Editing a minibinder against a DUF7684 protein

The target is a DUF7684 domain-containing protein from Mucilaginibacter.

Target sequence: MIHLTTVNNRKVLYQRYSTELPWSKYFPTQNWLAFVVVKNQAKTKLIEISNKLINNNACFICSSGVQGELLHDIIDEEIMFRQVDIDDLYLPPFDIVTTWHNDIAEGLWYATKAACNDPTKIDKVVCLDASESGIEPEILELLLKFNAGYIPD

Starting binder sequence: MSEEEKKEERKENVRKALRQLFKELDEAETLEEVKKAIGKYSRRVVANIEDPKEVSLFFQEVFRISDKIKDVEEQKEFLRTAFENKFDEILDYI

In silico complex, binder last:
């Protein structure tokens, strides 16, 4: 996991997604937002990502990329399923906010500048890259532009 | 520029953003075009507020409800009503 920069007093981190990631060692467990870019992933992988984000207490999840809406819907369905299940399934002690964004620049600006959870503070953003080609340079370029005052439009 | 003049400039920026939003909603024919218009509006509003938490929470709730409305004209009617009703309060956050 790589620290890219800070935007809006939020530490922005980058990680390529892999099933083998040691989540308990590297990922935040509180006060964090996931900005997830998804492309060409099997539905089973999207479900896996959804479960890991919820279980690791992401308080806000921004889904982006060509599968952003699909991932968003999968996450919402999983949250609702856990809410109504009588088997005492795990949910964090806050309402998880979910959004989806077709444009990566618009989504990343939202994740860093606008997104909030009540009562949970967001002081970390993890850019979780589940794209085929990796987008770290594009993410960093956008973050530097946001710090310079750029607003996508 | 004085602090009062800066506040009034930010309020005028937000008034312009609302006028542009309603123009774009009038022109929108698809759910995707509506989503683009309200996303743009929310970014312009948030950028003019020093502490945008309460306004961001409002936008998040409106977006959540609007995503469940699948008829474009019904969605536009909901959005016009929601944003019109909140506007004076949004200016107070500036």
């Amino acid at each position: 996991m790589i620290h890219l920069t800070t935007v809006n007093n939020r530490k922005v981190l980058y990680q390529r997604y892999s099933t083998e990631l040691p989540w308990s060692k590297y990922f935040p467990t509180q006060n964090w937002l996931a900005f997830v870019v998804v492309k060409n992933q099997a539905k089973t992988k999207l479900i896996e990502i959804s479960n890991k984000l919820i279980n690791n207490n992401a308080c806000f999840i921004c889904s982006s990329g060509v599968q952003g809406e699909l991932l968003h819907d999968i996450i919402d369905e999983e949250i609702m399923f856990r809410q109504v299940d009588i088997d005492d399934l795990y949910l964090p002690p806050f309402d998880i906010v979910t959004t989806w964004h077709n444009d990566i620049a618009e989504g990343l600006w939202y994740a860093t500048k606008a997104a909030c959870n009540d009562p949970t503070k967001i002081d970390k953003v993890v850019c979780l890259d589940a794209s085929e080609s990796g987008i770290e340079p594009e993410i960093l370029e956008l973050l530097l532009k946001f710090n310079a005052g750029y607003i996508p439009d | 520029m004085s602090e009062e003049e800066k506040k009034e400039e930010r309020k005028e920026n937000v008034r312009k953003a609302l006028r542009q939003l309603f123009k774009e909603l009038d022109e929108a024919e698809t759910l995707e075009e509506v989503k683009k218009a309200i996303g743009k509006y929310s970014r312009r509003v948030v950028a003019n507020i020093e502490d945008p938490k309460e306004v961001s929470l409002f936008f998040q709730e409106v977006f959540r409800i609007s995503d469940k409305i699948k008829d474009v004209e019904e969605q536009k009617e909901f959005l016009r009503t929601a944003f019109e009703n909140k506007f004076d309060e949004i200016l107070d956050y500036i």

Every structure and every effect on binding described here is a computational prediction, not a measurement.

In which direction, if any, does I90V move the starting design's binding?

Prediction: No real change. Binder position 90, in helix 4, has no steady contact with the target as either isoleucine or the smaller valine. The starting design remains the running best.

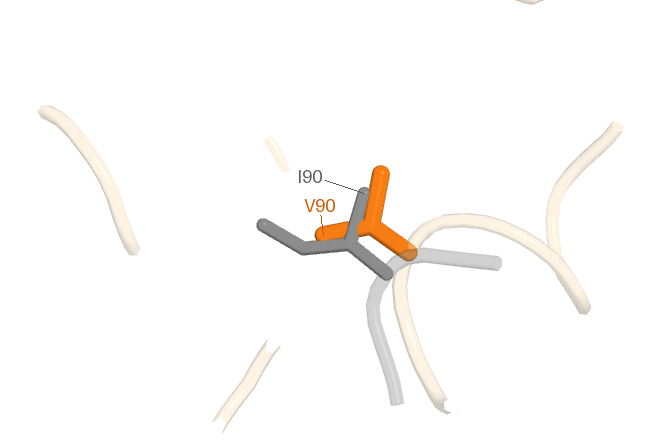
I90V, with the old side chain gray and the new one orange; target residues, blue in close-ups, are too distant to be drawn here. Here and below, any dashes link polar atoms that lie close in one sampled model; the text counts only contacts that most of the models share.

Is P52Y likely to harm binding?

Prediction: No, it is likely beneficial. In binder helix 3, Pro52 only grazes target Lys113. Tyr52 hydrogen-bonds to target Asn8 and lies against Asn8, Lys113, Ala114 and Cys116, suggesting that its large, hydroxyl-tipped ring covers surface that proline cannot reach. This mutant becomes the running best.

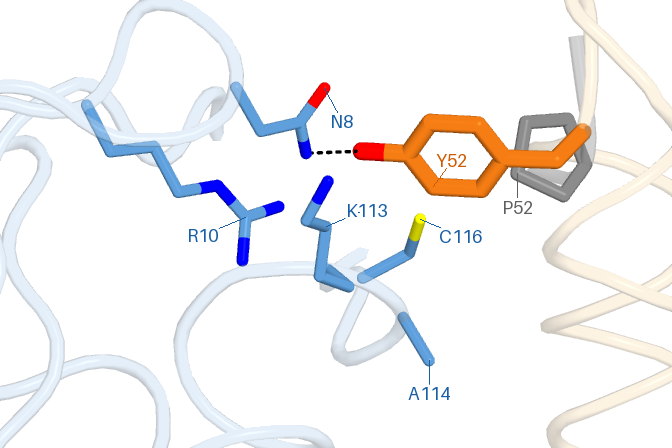
P52Y, with target Asn8, Arg10, Lys113, Ala114 and Cys116.

Compared with the running best, does K36A/R43P/A47S/K53S improve binding?

Prediction: No, modelled binding declines sharply, and the mutant cannot be placed reliably on the target. The edits remove salt bridges from binder Lys36 and Arg43 to target Glu106, and from binder Lys53 to target Asp118. Proline may also distort helix 2, but these effects cannot be separated.

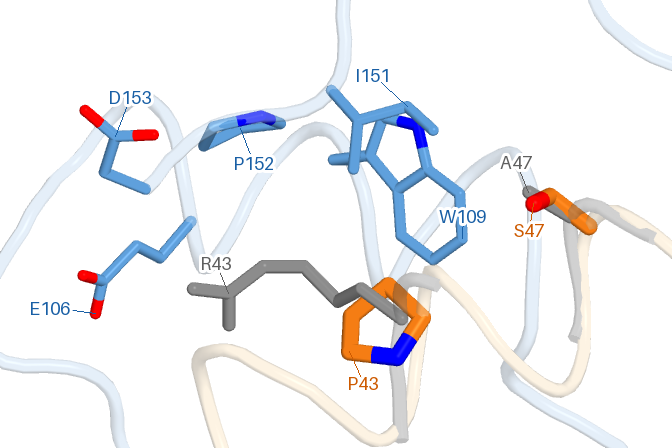
R43P and A47S laid onto the earlier pose, with target Glu106, Trp109, Ile151, Pro152 and Asp153.

What is the impact of K35N/I38M/Y52P/S66A on binding strength?

Prediction: Computed strength decreases greatly. Restoring proline gives up the contacts of binder Tyr52, and binder Asn35 loses the lysine's contact with target Trp100. Binder positions 38 and 66 stay off the interface. Undoing a favorable edit probably contributes, though it may not explain the whole drop.

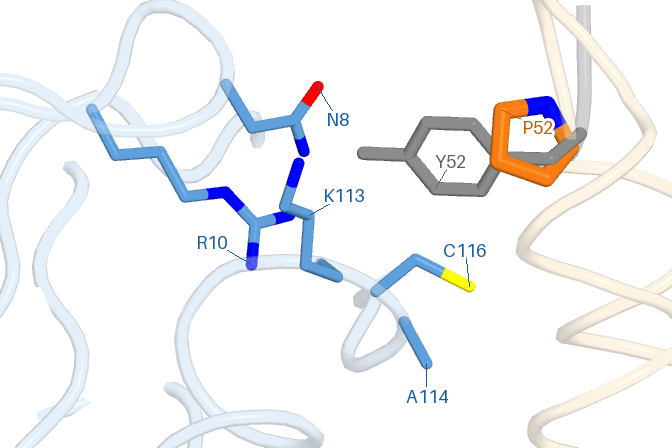
Y52P, with target Asn8, Arg10, Lys113, Ala114 and Cys116.

Is the E32K/Q60N mutant likely to gain or lose affinity?

Prediction: It is expected to gain affinity. Binder Asn60 keeps the glutamine's hydrogen bond to the target's Cys116 backbone, but trades contacts with target Phe60 and Tyr110 for Val97. Binder Lys35, Tyr52 and Ser56 gain hydrogen bonds to the target backbone, so the shorter amide may let the binder seat better. Binder Lys32 has no steady partner, though its charge may suit this acidic surface. Neither edit is tested alone, and both join the running best.

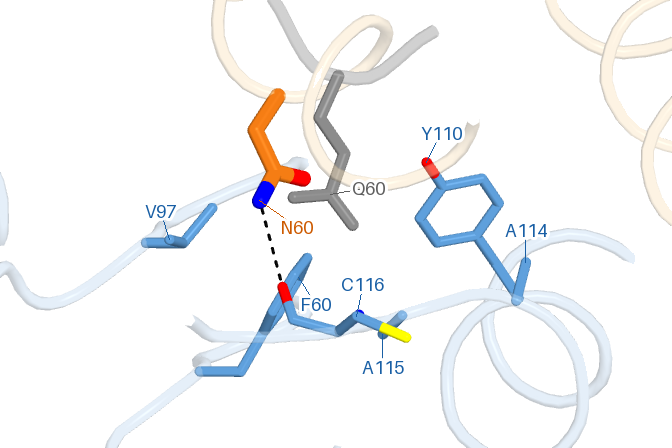
Q60N, with target Phe60, Val97, Tyr110 and Cys116.

Which way, if any, does binding move with R43H/K53Y/F59Q/N60Y?

Prediction: Steeply downward in the model. Binder His43 still touches target Glu106 and Trp109, but lacks arginine's salt bridge and its hydrogen bonds to the target's Pro152 and Asp153 backbone. Binder Tyr53 loses the salt bridge to target Asp118. The binder shifts position, and the wider contacts of its Tyr60 apparently do not compensate.

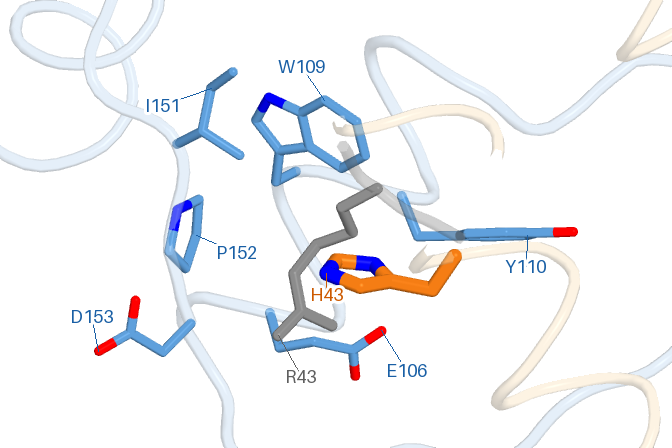
R43H, with target Glu106, Trp109, Pro152 and Asp153.

Is Q20K likely to be harmful to binding?

Prediction: No, it is likely neutral. Neither side chain at this site in binder helix 1 engages the target, so the added charge has no partner there. The edit is not kept.

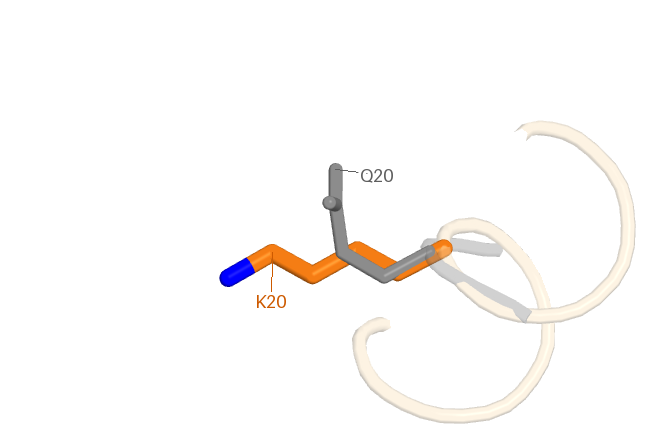
Q20K, with no target residue near enough to draw.

Does K40Y/R43M/V46A/L57A bind better than the running best?

Prediction: No, predicted binding is far weaker, and the pose changes. Binder Met43 keeps some of arginine's packing but none of its polar bonds. The binder's Tyr40 loses contact with target Asp153, its Ala46 loses target Ala114, and its Ala57 merely brushes target Cys116, where leucine covered Cys116 through Asp118. Lost charge and lost nonpolar bulk may both contribute.

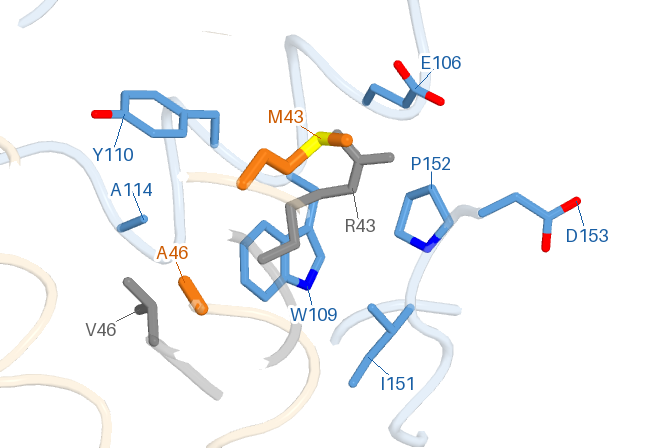
R43M and V46A, with target Glu106, Trp109, Ala114 and Asp153.

How does R43Q affect binding strength?

Prediction: Modelled strength falls greatly, leaving no dependable bound arrangement. This single edit isolates binder Arg43. Glutamine can form hydrogen bonds but is shorter and uncharged, so the site seems to need arginine's ability to pair with target Glu106 while reaching the target backbone at Pro152 and Asp153.

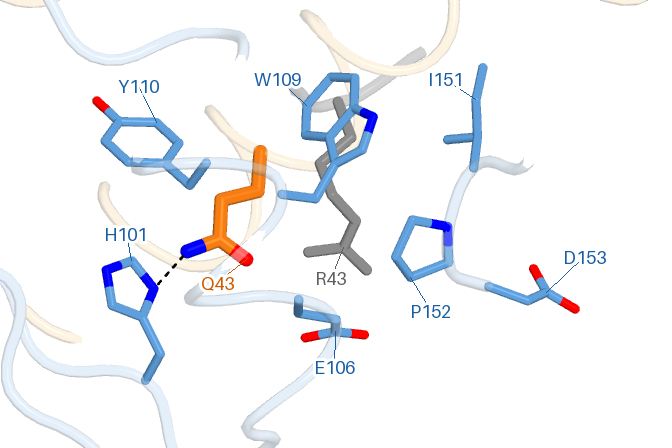
R43Q, with target Glu106, Trp109, Pro152 and Asp153.

Should the K35H mutant gain or lose affinity?

Prediction: Likely neither; computed affinity holds. Like lysine, binder His35 rests against target Trp100 and hydrogen-bonds to its backbone. Elsewhere, binder Asp67 gains a hydrogen bond to target His72, while binder Lys36 and Arg43 lose some contacts. The running best is unchanged.

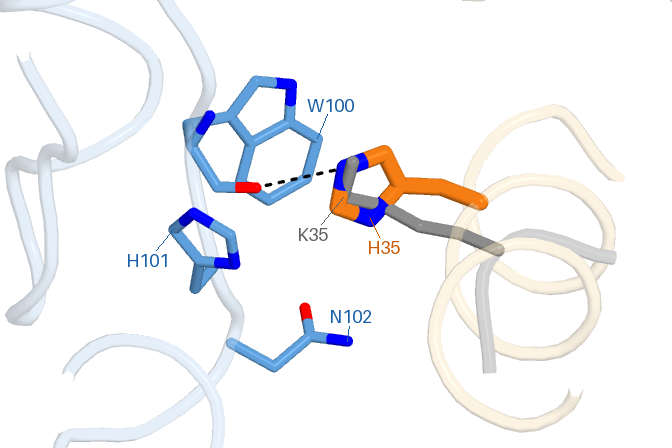
K35H, with target Trp100, His101 and Asn102.

In which direction, if any, does K35L/S56M/F59I/D67V change binding?

Prediction: Downward; predicted binding deteriorates badly, with no convincing docked pose. Leucine and methionine side chains cannot replace the hydrogen bonds from binder Lys35 and Ser56 to the target backbone, and methionine may crowd the serine's site beside target Ala114 and Cys116. Binder Phe59 and Asp67 have only glancing contacts beforehand, but no single edit can be blamed.

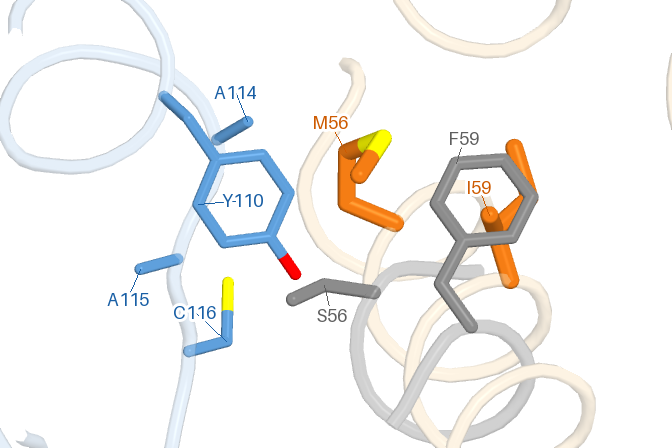
S56M and F59I, with target Tyr110, Ala114, Ala115 and Cys116.

Is F63N likely to hurt binding?

Prediction: No, it is expected to be neutral. Binder position 63 only skims target Tyr110 with either side chain, so the aromatic ring seems to add little to the interface. The running best keeps Phe63.

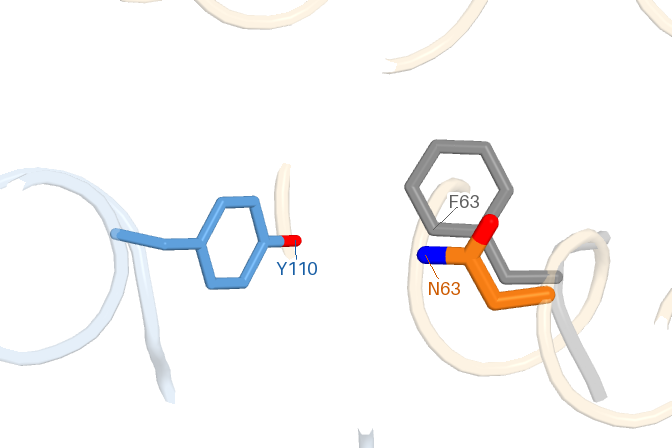
F63N, with target Tyr110.

Against the running best, does R43K/S56V/L57G/N60D improve binding?

Prediction: No, computed binding declines severely, and no trustworthy pose emerges. In the binder, Lys43 keeps the charge but lacks arginine's branched hydrogen-bonding tip, Val56 has no hydroxyl, Gly57 has no side chain to pack, and Asp60 brings negative charge toward the loop carrying target Asp118. Any of these could contribute.

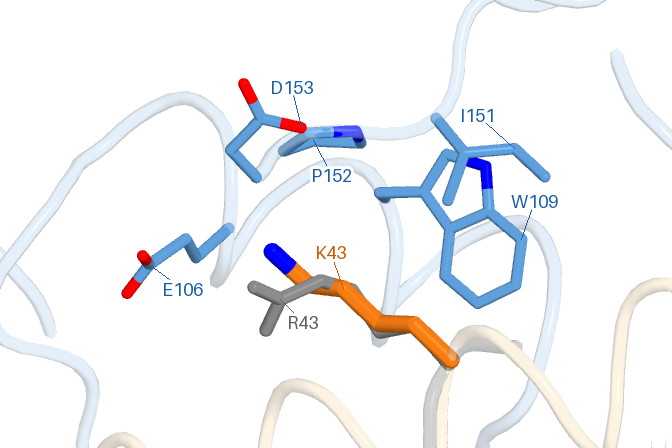
R43K laid onto the earlier pose, with target Glu106, Trp109, Pro152 and Asp153.

What does R43Y/D67I do to binding strength?

Prediction: Expected strength decreases by a wide margin, and the binder sits differently. Its Tyr43 lies against target Glu106, Trp109 and Tyr110 and hydrogen-bonds to the Pro152 backbone, but cannot form a salt bridge. Binder Ile67 gives up only faint contacts. Given the R43Q result, losing arginine is the likelier cause.

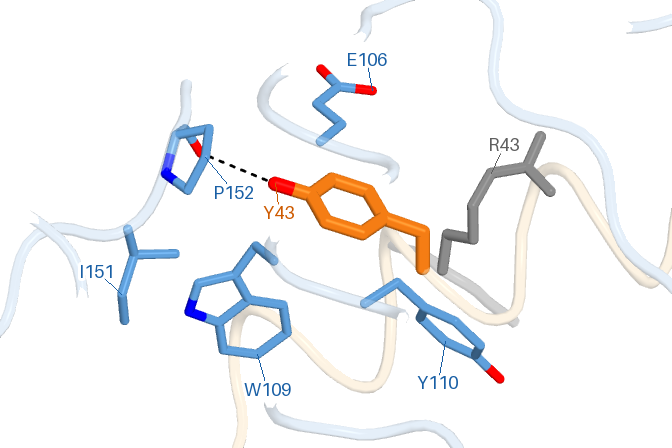
R43Y, with the old binder laid onto the new pose beside target Glu106, Trp109, Tyr110 and Pro152.

Is K35H/G39F/Y41M/D67E likely to gain or lose affinity?

Prediction: It is predicted to gain affinity. Where glycine has no steady contact, binder Phe39 nestles against target Thr99, His101 and Tyr110. The longer binder Glu67 hydrogen-bonds to target His72, although it approaches the like charges of target Asp73 and Asp76. Binder His35 holds target Trp100, binder Met41 stays off the interface, and binder Lys32 gains a salt bridge to target Glu69. Since K35H alone is neutral, the added ring at position 39 is a plausible cause, but it is not isolated. All four edits enter the running best.

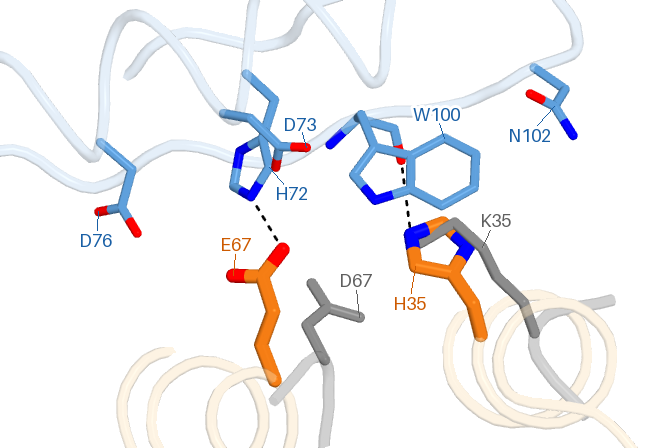
D67E and K35H, with target His72, Asp73, Asp76 and Trp100.

Which way, if any, does F39Y move binding?

Prediction: No directional change is expected. Binder Tyr39 meets the same target residues, Thr99, His101 and Tyr110, and its hydroxyl adds no hydrogen bond to them. The running best retains Phe39.

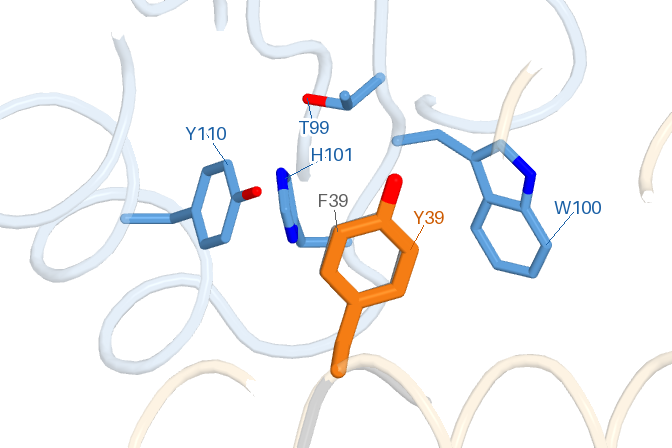
F39Y, with target Thr99, Trp100, His101 and Tyr110.

The best design overall carries E32K/K35H/G39F/Y41M/P52Y/Q60N/D67E. It is predicted to bind far better than the starting design, with a confidently modelled interface.

Final sequence: MSEEEKKEERKENVRKALRQLFKELDEAETLKEVHKAIFKMSRRVVANIEDYKEVSLFFNEVFRISEKIKDVEEQKEFLRTAFENKFDEILDYI

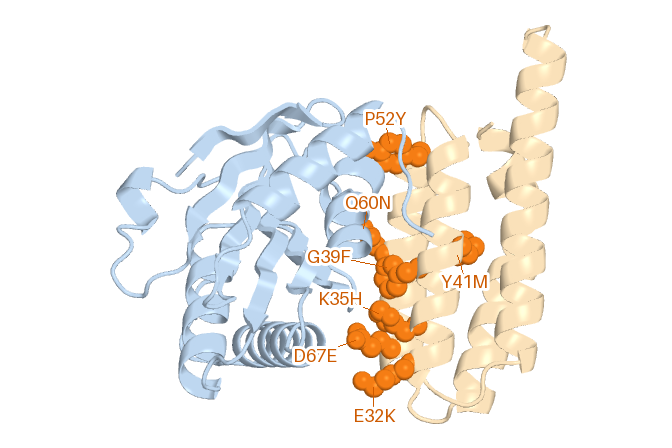
The final complex, with the target pale blue, the binder pale orange and side chains that differ from the start as orange spheres.

On binder helix 2, the predictions most clearly favor arginine at 43, pairing with target Glu106, resting on Trp109 and bonding to the Pro152 and Asp153 backbone. They also favor lysine or histidine at binder position 35 for target Trp100, and probably an aromatic ring at 39 and nonpolar bulk such as valine at 46. Binder Lys32 supplies a partner for target Glu69.

On helix 3, they favor tyrosine at 52, along with side chains that grip the target from Ala114 to Asp118: a positive Lys53, a small polar Ser56, a nonpolar Leu57 and a short amide at Asn60. The evidence for those four, and for binder Glu67 beside target His72, comes only from combined edits. The predictions argue against replacing binder Arg43 or stripping several salt bridges, backbone hydrogen bonds or packing contacts together, while the edits tried at binder positions 20, 63 and 90 make little difference.